Designing a nanobody against a bacterial DUF1844 domain-containing protein

The target is a bacterial DUF1844 domain-containing protein: MTEKDSPVSIDFSTFAVSLGSAALMGLGLAKNPATGNFEKNLDSAKLHIDLLTMLKEKTKGNLTKEEEELLNALLYDTKMRYVEVVKGESKEETKAK

The starting nanobody, numbered sequentially rather than by an antibody scheme: DVQLVESGGGLVQPGGSLRLSCAYSGSIDDILSMDWYRQAPGKERELVAGIIFYPRRGADSTNYADSVKGRFTISRDSAKNTVYLQMNSLKPEDTAVYYCNAVIDTDKGLKEYWGQGTQVTVSS

Predicted starting complex, target first:
């Protein structure tokens, strides 16, 4: 890390991961660390995925290679998980037999 | 102007078959999923079958409600923006308006689109 990186730039990857983690918590795929429970909220999950999308658009051309790769991986994973969870509620019920 | 266009509904006898189609007017590369839902009068809309487009994995994933598993098949050609629902061994309980739904990846976030619906009636 260079000293010219702002707190946002120094911590960009940590920030992006935090948005991704919040999306996963909303998907019911990660525990809320305050409660220790899985707490599904699909509206919150979509909100955080859309925040990651906005972040990608607003930072276009201004990320390191590593930051860009991380953001793209987070977006792909959370988006695919989102559609899996929406169907998984019906699919999980179907397969749980 | 994005559109989902359903077709293939109609009246059929119990035990019969129908094939529904759903065409998305936008780019196939933007589709994350396309699903079939149904809503009978006085009931909530329920997921019937879905297909997830996995461009990085090279294979789609399908899922079905328990009530249609083994009777309905969702499919698409890999190069087409059209999804099909083959409905076999139809029962009166399958009578509903069937809606196509798509989740689309856009630079402004995930967008959900619904078709207008197509009526399926299973009756003697």
């Amino acid at each position: 890390m260079t000293e010219k990186d702002s707190p946002v730039s120094i911590d960009f990857s940590t920030f992006a991961v935090s948005l991704g983690s919040a999306a996963l918590m909303g998907l019911g795929l990660a525990k809320n660390p305050a409660t220790g429970n899985f707490e599904k909220n699909l509206d919150s999950a979509k909100l955080h995925i859309d925040l990651l999308t906005m972040l990608k658009e607003k930072t276009k051309g201004n990320l390191t290679k590593e930051e860009e790769e991380l953001l793209n991986a987070l977006l792909y994973d959370t988006k695919m998980r989102y559609v899996e969870v929406v169907k998984g509620e019906s699919k999980e019920e179907t397969k749980a037999k | 102007d994005v559109q989902l266009v359903e077709s293939g509904g109609g009246l059929v006898q119990p035990g019969g078959s129908l094939r529904l189609s759903c065409a998305y007017s936008g780019s196939i590369d933007d589709i994350l999923s396309m699903d079939w839902y149904r809503q009978a009068p006085g009931k909530e809309r329920e997921l019937v079958a879905g297909i997830i487009f996995y461009p990085r994995r090279g294979a789609d994933s399908t899922n079905y409600a328990d009530s249609v598993k083994g009777r309905f098949t969702i499919s698409r050609d890999s190069a087409k923006n059209t999804v099909y629902l083959q409905m076999n061994s139809l029962k009166p309980e399958d009578t509903a308006v069937y809606y196509c739904n798509a989740v689309i990846d856009t630079d402004k976030g995930l967008k959900e689109y619904w078709g207008q619906g197509t009526q399926v009636t299973v009756s003697s």

The structures and binding effects described here may be plausible, but all are computed and none is measured.

How does the R56S/D105K variant bind the target compared with the starting design? It is predicted to bind far more weakly, with no reliable pose. The binder's R56, in CDR2, rests against target Y76, and its D105, in CDR3, forms a salt bridge with target K79. Serine probably reaches the ring poorly, and lysine would turn an attraction into a repulsion. The starting design remains the incumbent, the best so far.

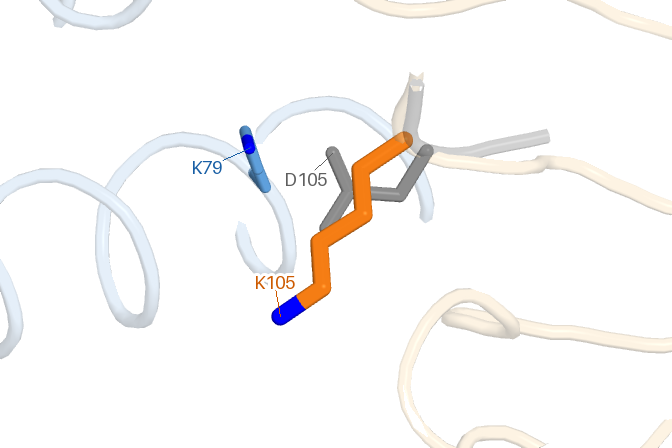
D105K beside target K79, with the old side chain gray, the new one orange and the target blue. Only one of the repeated predictions is pictured each time, with dashes for its possible hydrogen bonds; the text follows the consensus of the predictions, so the two can differ.

If the S33V/D35V/G109R variant were made, would it lose grip on the target? Yes, its predicted grip would loosen greatly, leaving no trustworthy pose. In the incumbent's CDR1, S33 meets target V83 and D35 pairs with target K87, while G109 in CDR3 grazes target D50 and T53. Valine cannot keep the salt bridge, and arginine may not fit in glycine's place.

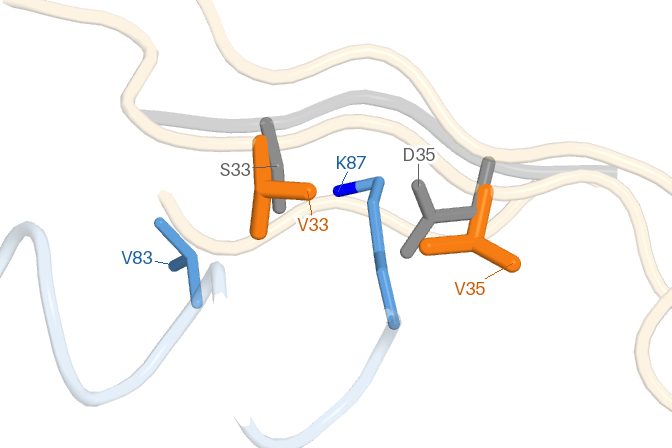
S33V/D35V laid onto the earlier pose, with target V83 and K87.

Will the target be bound less tightly after V103I/D107P? No, the prediction is plainly tighter binding. Both sites lie in CDR3. I103 keeps valine's contact with target V83, offering a little more hydrophobic surface. D107 holds a negative charge near target E57, whereas proline touches the same residue without repelling it. That relief is a likely contributor, though the two substitutions are not tested apart. This variant becomes the incumbent.

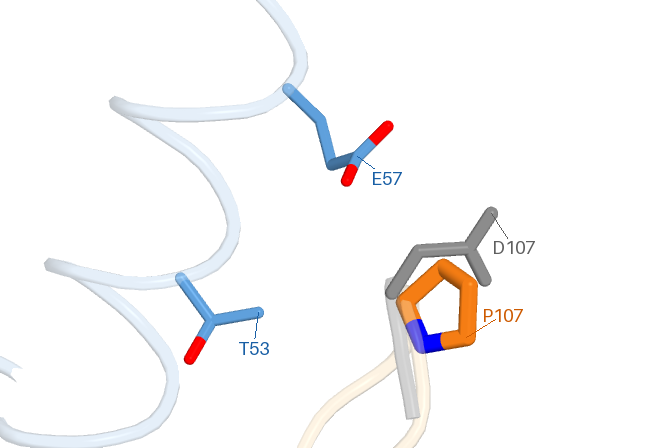
D107P with target T53 and E57.

How does D30G/K108Y compare with the incumbent? It is predicted to bind about equally well. Neither position 30 in CDR1 nor 108 in CDR3 makes a lasting target contact before or after, which may explain why such different side chains are tolerated. The incumbent stays.

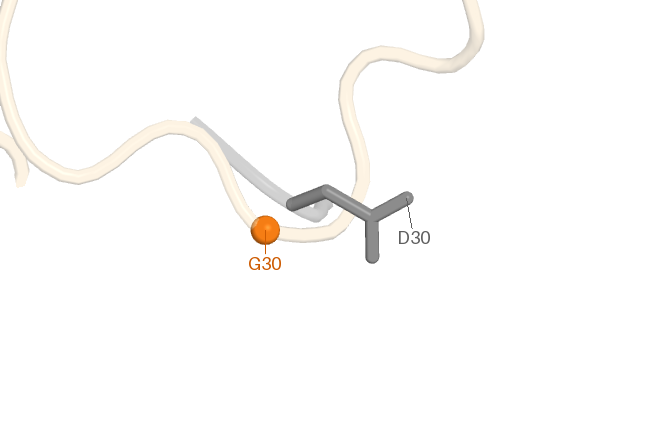
D30G, with no target residue near enough to draw.

Would an R56L/L110R variant lose its grip? Yes, the modelled loss is large, and no dependable pose emerges. The binder's L110, in CDR3, nestles against target I49, K79 and Y82 while its backbone hydrogen-bonds to target K46 and D50. Arginine would bring positive charge into a partly hydrophobic site flanked by lysines. R56L also alters the side chain on target Y76, so the blame may be shared.

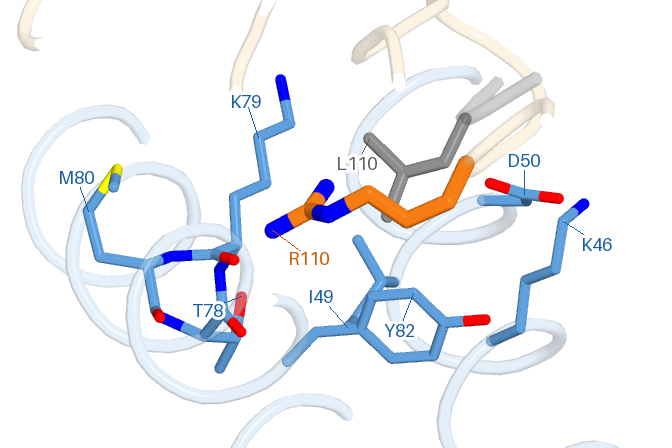
L110R laid onto the earlier pose, with target residues including K46, I49, D50, K79 and Y82.

Will the target be held less tightly after R56L/G109Y? Yes, much less tightly, by prediction. L56 still touches target Y76, and Y109 leans on target D50, which glycine only brushed. However, the backbone hydrogen bond from binder L110 to that aspartate disappears, suggesting that the bulky ring disturbs the loop.

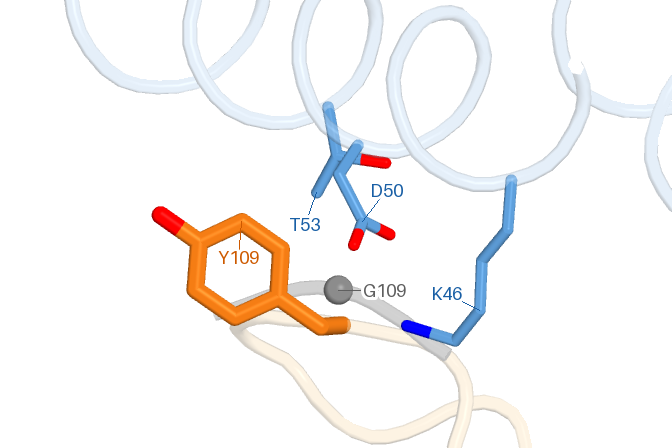
G109Y with target K46, D50 and T53.

How does the S33T/M34L/R57L variant compare with the incumbent? Its predicted binding is about the same. In CDR1, T33 retains serine's contact with target V83, and L34 gives up methionine's faint touch on target K87. Position 57 in CDR2 only skims target Y76 either way. Binder I52 loses contact with target V83 at no evident net cost, and the incumbent stays.

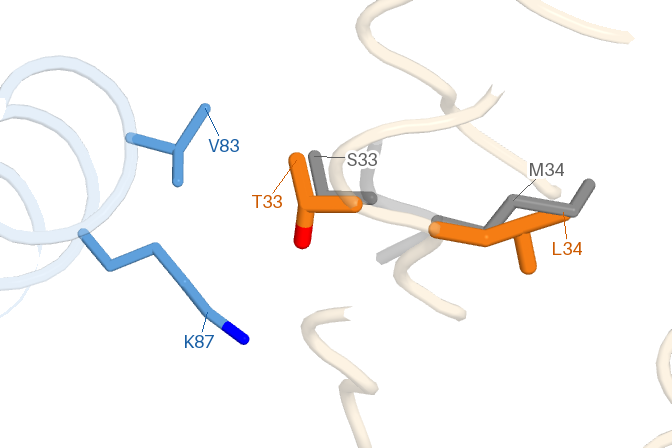
S33T/M34L with target V83 and K87.

If R57H/I103W/L110I were made, would its grip loosen? Yes, it is expected to loosen sharply. Binder H57 makes fuller contact with target Y76, but W103 meets target V86 instead of V83. I110 keeps target K79 and Y82 while losing I49 and both backbone hydrogen bonds. An oversized ring and a differently branched side chain may together unseat CDR3.

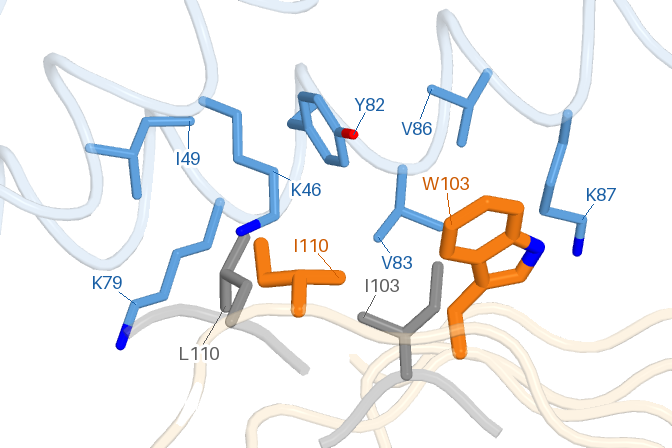
L110I/I103W with target residues including I49, K79, Y82, V83 and V86.

Will the target be bound less tightly after M34I/R57T/K108Y? No, the computed binding is plainly tighter. None of the new side chains touches the target steadily, and the old ones did so faintly at most. The contacts shift around target K87, which gains packing from binder D35 and framework L47 and a hydrogen bond from binder Y37, while losing binder I52. The benefit therefore seems indirect, perhaps from better-seated loops. All three substitutions enter the new incumbent.

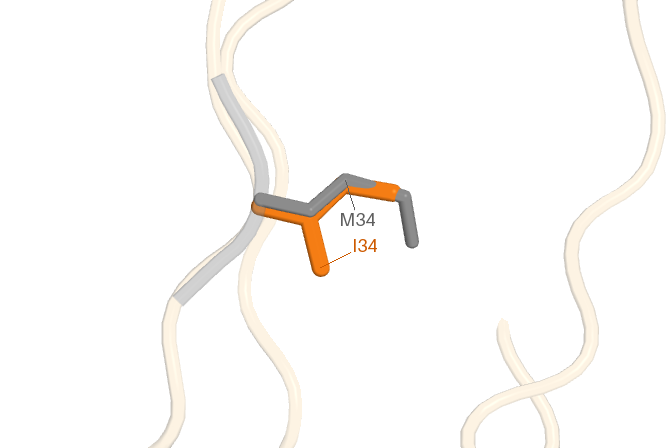
M34I, with no target residue within drawing range.

How does L32F/R56L/G109S compare with this incumbent? It is predicted to bind far more weakly. In CDR1, F32 extends leucine's contact with target V83 to K79 and M80, and in CDR3, S109 only grazes the target. L56 stays on target Y76 but cannot make the hydrogen bond that arginine now gives to the backbone of target N72. Binder Y37 and N101 also lose hydrogen bonds to target K87. Wider hydrophobic contact apparently fails to offset these changes.

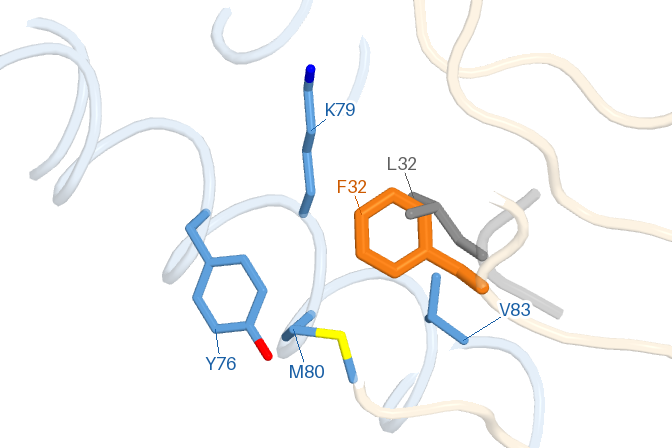
L32F with target Y76, K79, M80 and V83.

Would S33Y/D35W/I52N/G109T lose grip on the target? Yes, the predicted loss is severe, with no credible pose. Tryptophan removes the binder's salt bridge to target K87, and two large rings could crowd that area. In CDR2, polar asparagine replaces an isoleucine lying against target V83, E84 and E89. Threonine adds bulk near target D50 and T53. Any of these could contribute.

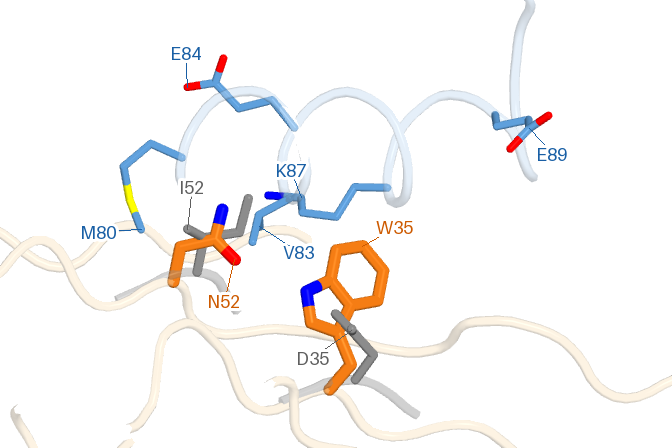
I52N/D35W with target M80, V83, E84, K87 and E89.

Will the target be held less tightly after N101L/G109S? Yes, far less tightly in the model. N101, in CDR3, hydrogen-bonds to target K87, whereas leucine makes no steady contact. S109 again just brushes the target, and binder P107 leaves target E57. The lost polar partner may matter, but so may the loss of glycine's backbone freedom.

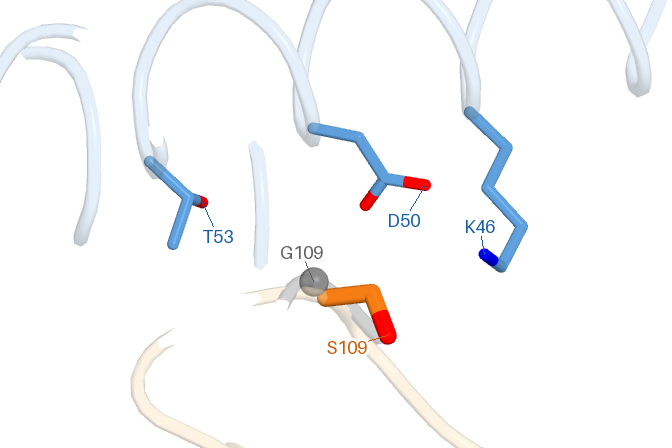
G109S with target K46, D50 and T53.

How does Y54I/P107T/L110V compare with the incumbent? Predicted binding is much weaker, and the pose is unresolved. The binder's Y54, in CDR2, both rests on target M80 and hydrogen-bonds to target E84, a double role isoleucine cannot fill. Threonine gives up proline's rigidity beside target E57, and valine probably falls short of leucine's reach toward target I49, K79 and Y82.

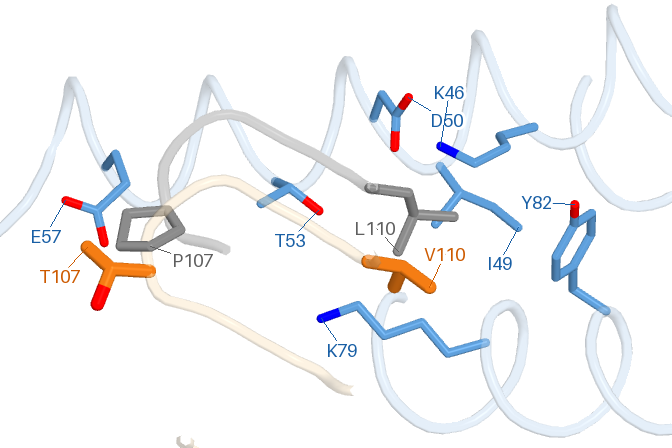
L110V/P107T with target residues including I49, E57, K79 and Y82.

If P55M/R56Y were made, would its grip loosen? Yes, it is predicted to loosen plainly. Both new CDR2 residues keep contact with target Y76, and M55 adds a backbone hydrogen bond to it. Yet arginine's bond to target N72 goes, as do the bonds from binder Y37 and N101 to target K87. Touching the tyrosine seems insufficient, and proline may help shape the loop.

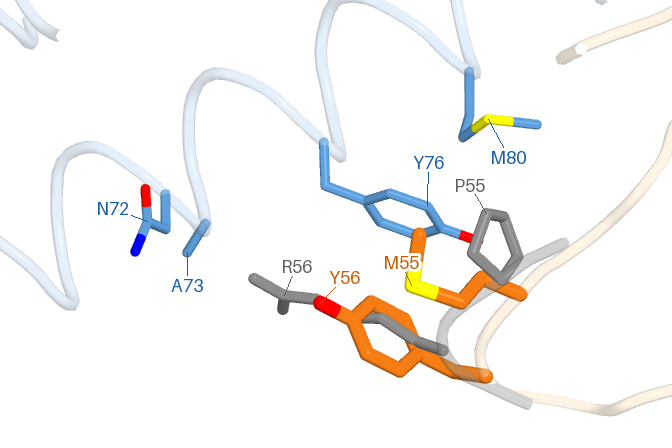
R56Y/P55M with target N72, A73, Y76 and M80.

Will the target be bound less tightly after D105W/L110Y? Yes, the computed weakening is large, and the pose shifts. Binder W105 trades the salt bridge with target K79 for packing on target K46, I49, K79 and Y82 and a hydrogen bond to D50, largely taking over leucine's site. Y110 touches only target K46 and Y82 and loses its backbone bonds. The two rings appear to compete for space.

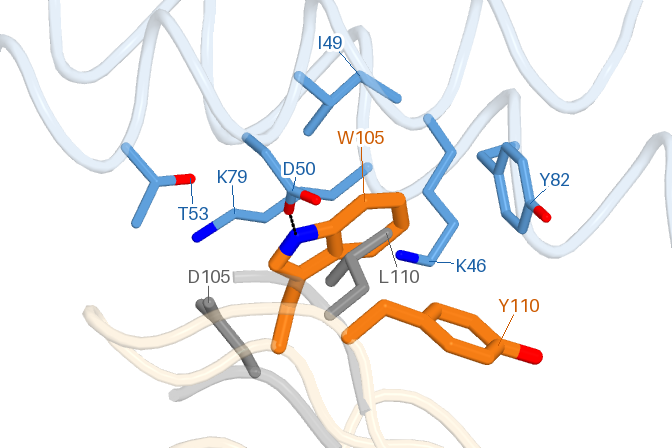
L110Y/D105W with target residues including K46, I49, D50, K79 and Y82.

How does D30N/F53W/P55R/T57I compare with the incumbent? It is expected to bind plainly more weakly. Binder positions 30 and 57 stay off the target, and W53 in CDR2 skims target M80 as phenylalanine did. R55 largely loses proline's contact with target Y76, and binder N101 loses its bond to target K87. The binder's R76 also comes near target K97, a like-charge pairing that may add to the cost.

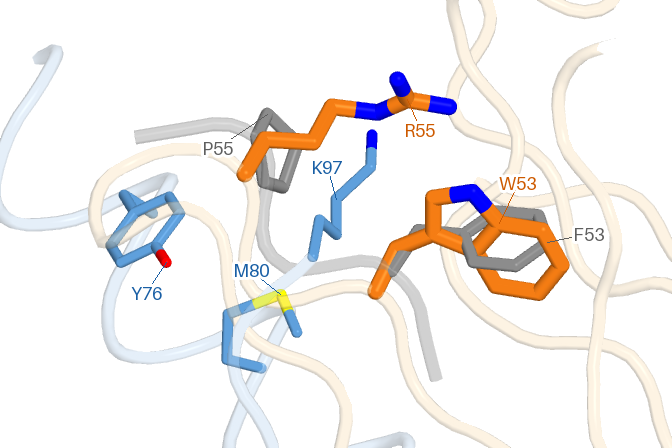
P55R/F53W with target Y76, M80 and K97.

Would D35Y/I52M/Y54N/L110I lose its grip? Yes, by a wide predicted margin. Binder Y35 touches target K87 without a salt bridge, and N54 touches target M80 without bonding to E84. M52 keeps target V83 and E84, exchanging E89 for M80. I110 retains its backbone bonds this time but loses target I49 and K79, again suggesting that leucine's shape matters.

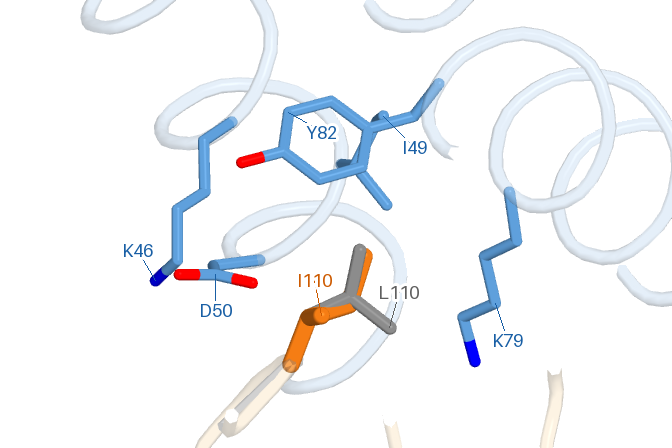
L110I with target K46, I49, D50, K79 and Y82.

Will the target be bound less tightly after D30G/F53H/G58N/I104V? No, it is predicted to be bound plainly more tightly. Binder H53 only skims target M80, like phenylalanine, and positions 30, 58 in CDR2 and 104 in CDR3 have no lasting contacts before or after. Binder L32 gains target M80, while Y37 and N101 lose their bonds to target K87, so those bonds seem dispensable. The contacts do not fully explain the gain. This round's variant becomes the incumbent.

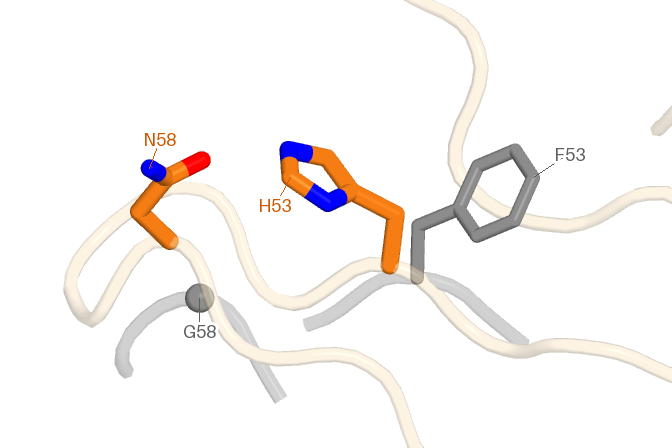
F53H/G58N, with no target residue close enough to draw.

That design is the best overall. It carries D30G/M34I/F53H/R57T/G58N/V103I/I104V/D107P/K108Y, has a confidently modelled interface and is predicted to bind far better than the start.

Its sequence is: DVQLVESGGGLVQPGGSLRLSCAYSGSIDGILSIDWYRQAPGKERELVAGIIHYPRTNADSTNYADSVKGRFTISRDSAKNTVYLQMNSLKPEDTAVYYCNAIVDTPYGLKEYWGQGTQVTVSS

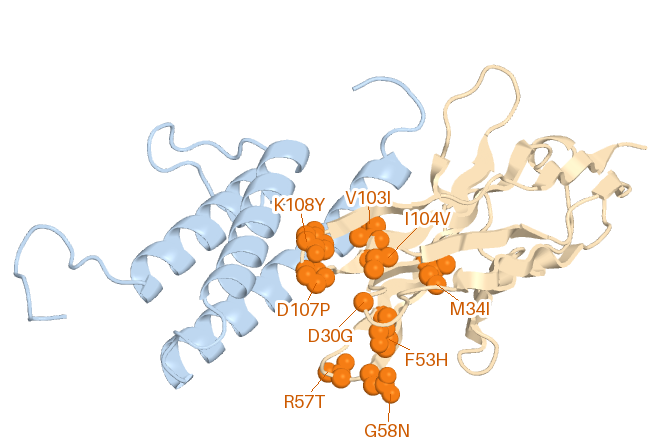
The final complex, with the target pale blue, the binder pale orange and side chains that differ from the start as orange spheres.

Against this helical surface, the predictions favor aspartates at binder positions 35 and 105, facing target K87 and K79, and an uncharged proline at 107 beside target E57. They favor moderate aliphatic side chains at binder 32, 52 and 103 around target V83, and leucine at 110, which fits against target I49, K79 and Y82 while its backbone bonds to K46 and D50. In CDR2, they favor Y54 spanning target M80 and E84, with P55 and R56 on target Y76 and the arginine reaching the backbone of target N72.

The predictions argue against breaking either salt bridge, forcing large rings into the aliphatic sites, or replacing binder R56, G109 or L110. Because every round combines substitutions, these are patterns rather than isolated effects. Most of the retained changes lie at the edge of the interface or outside it, leaving the central contacts in place.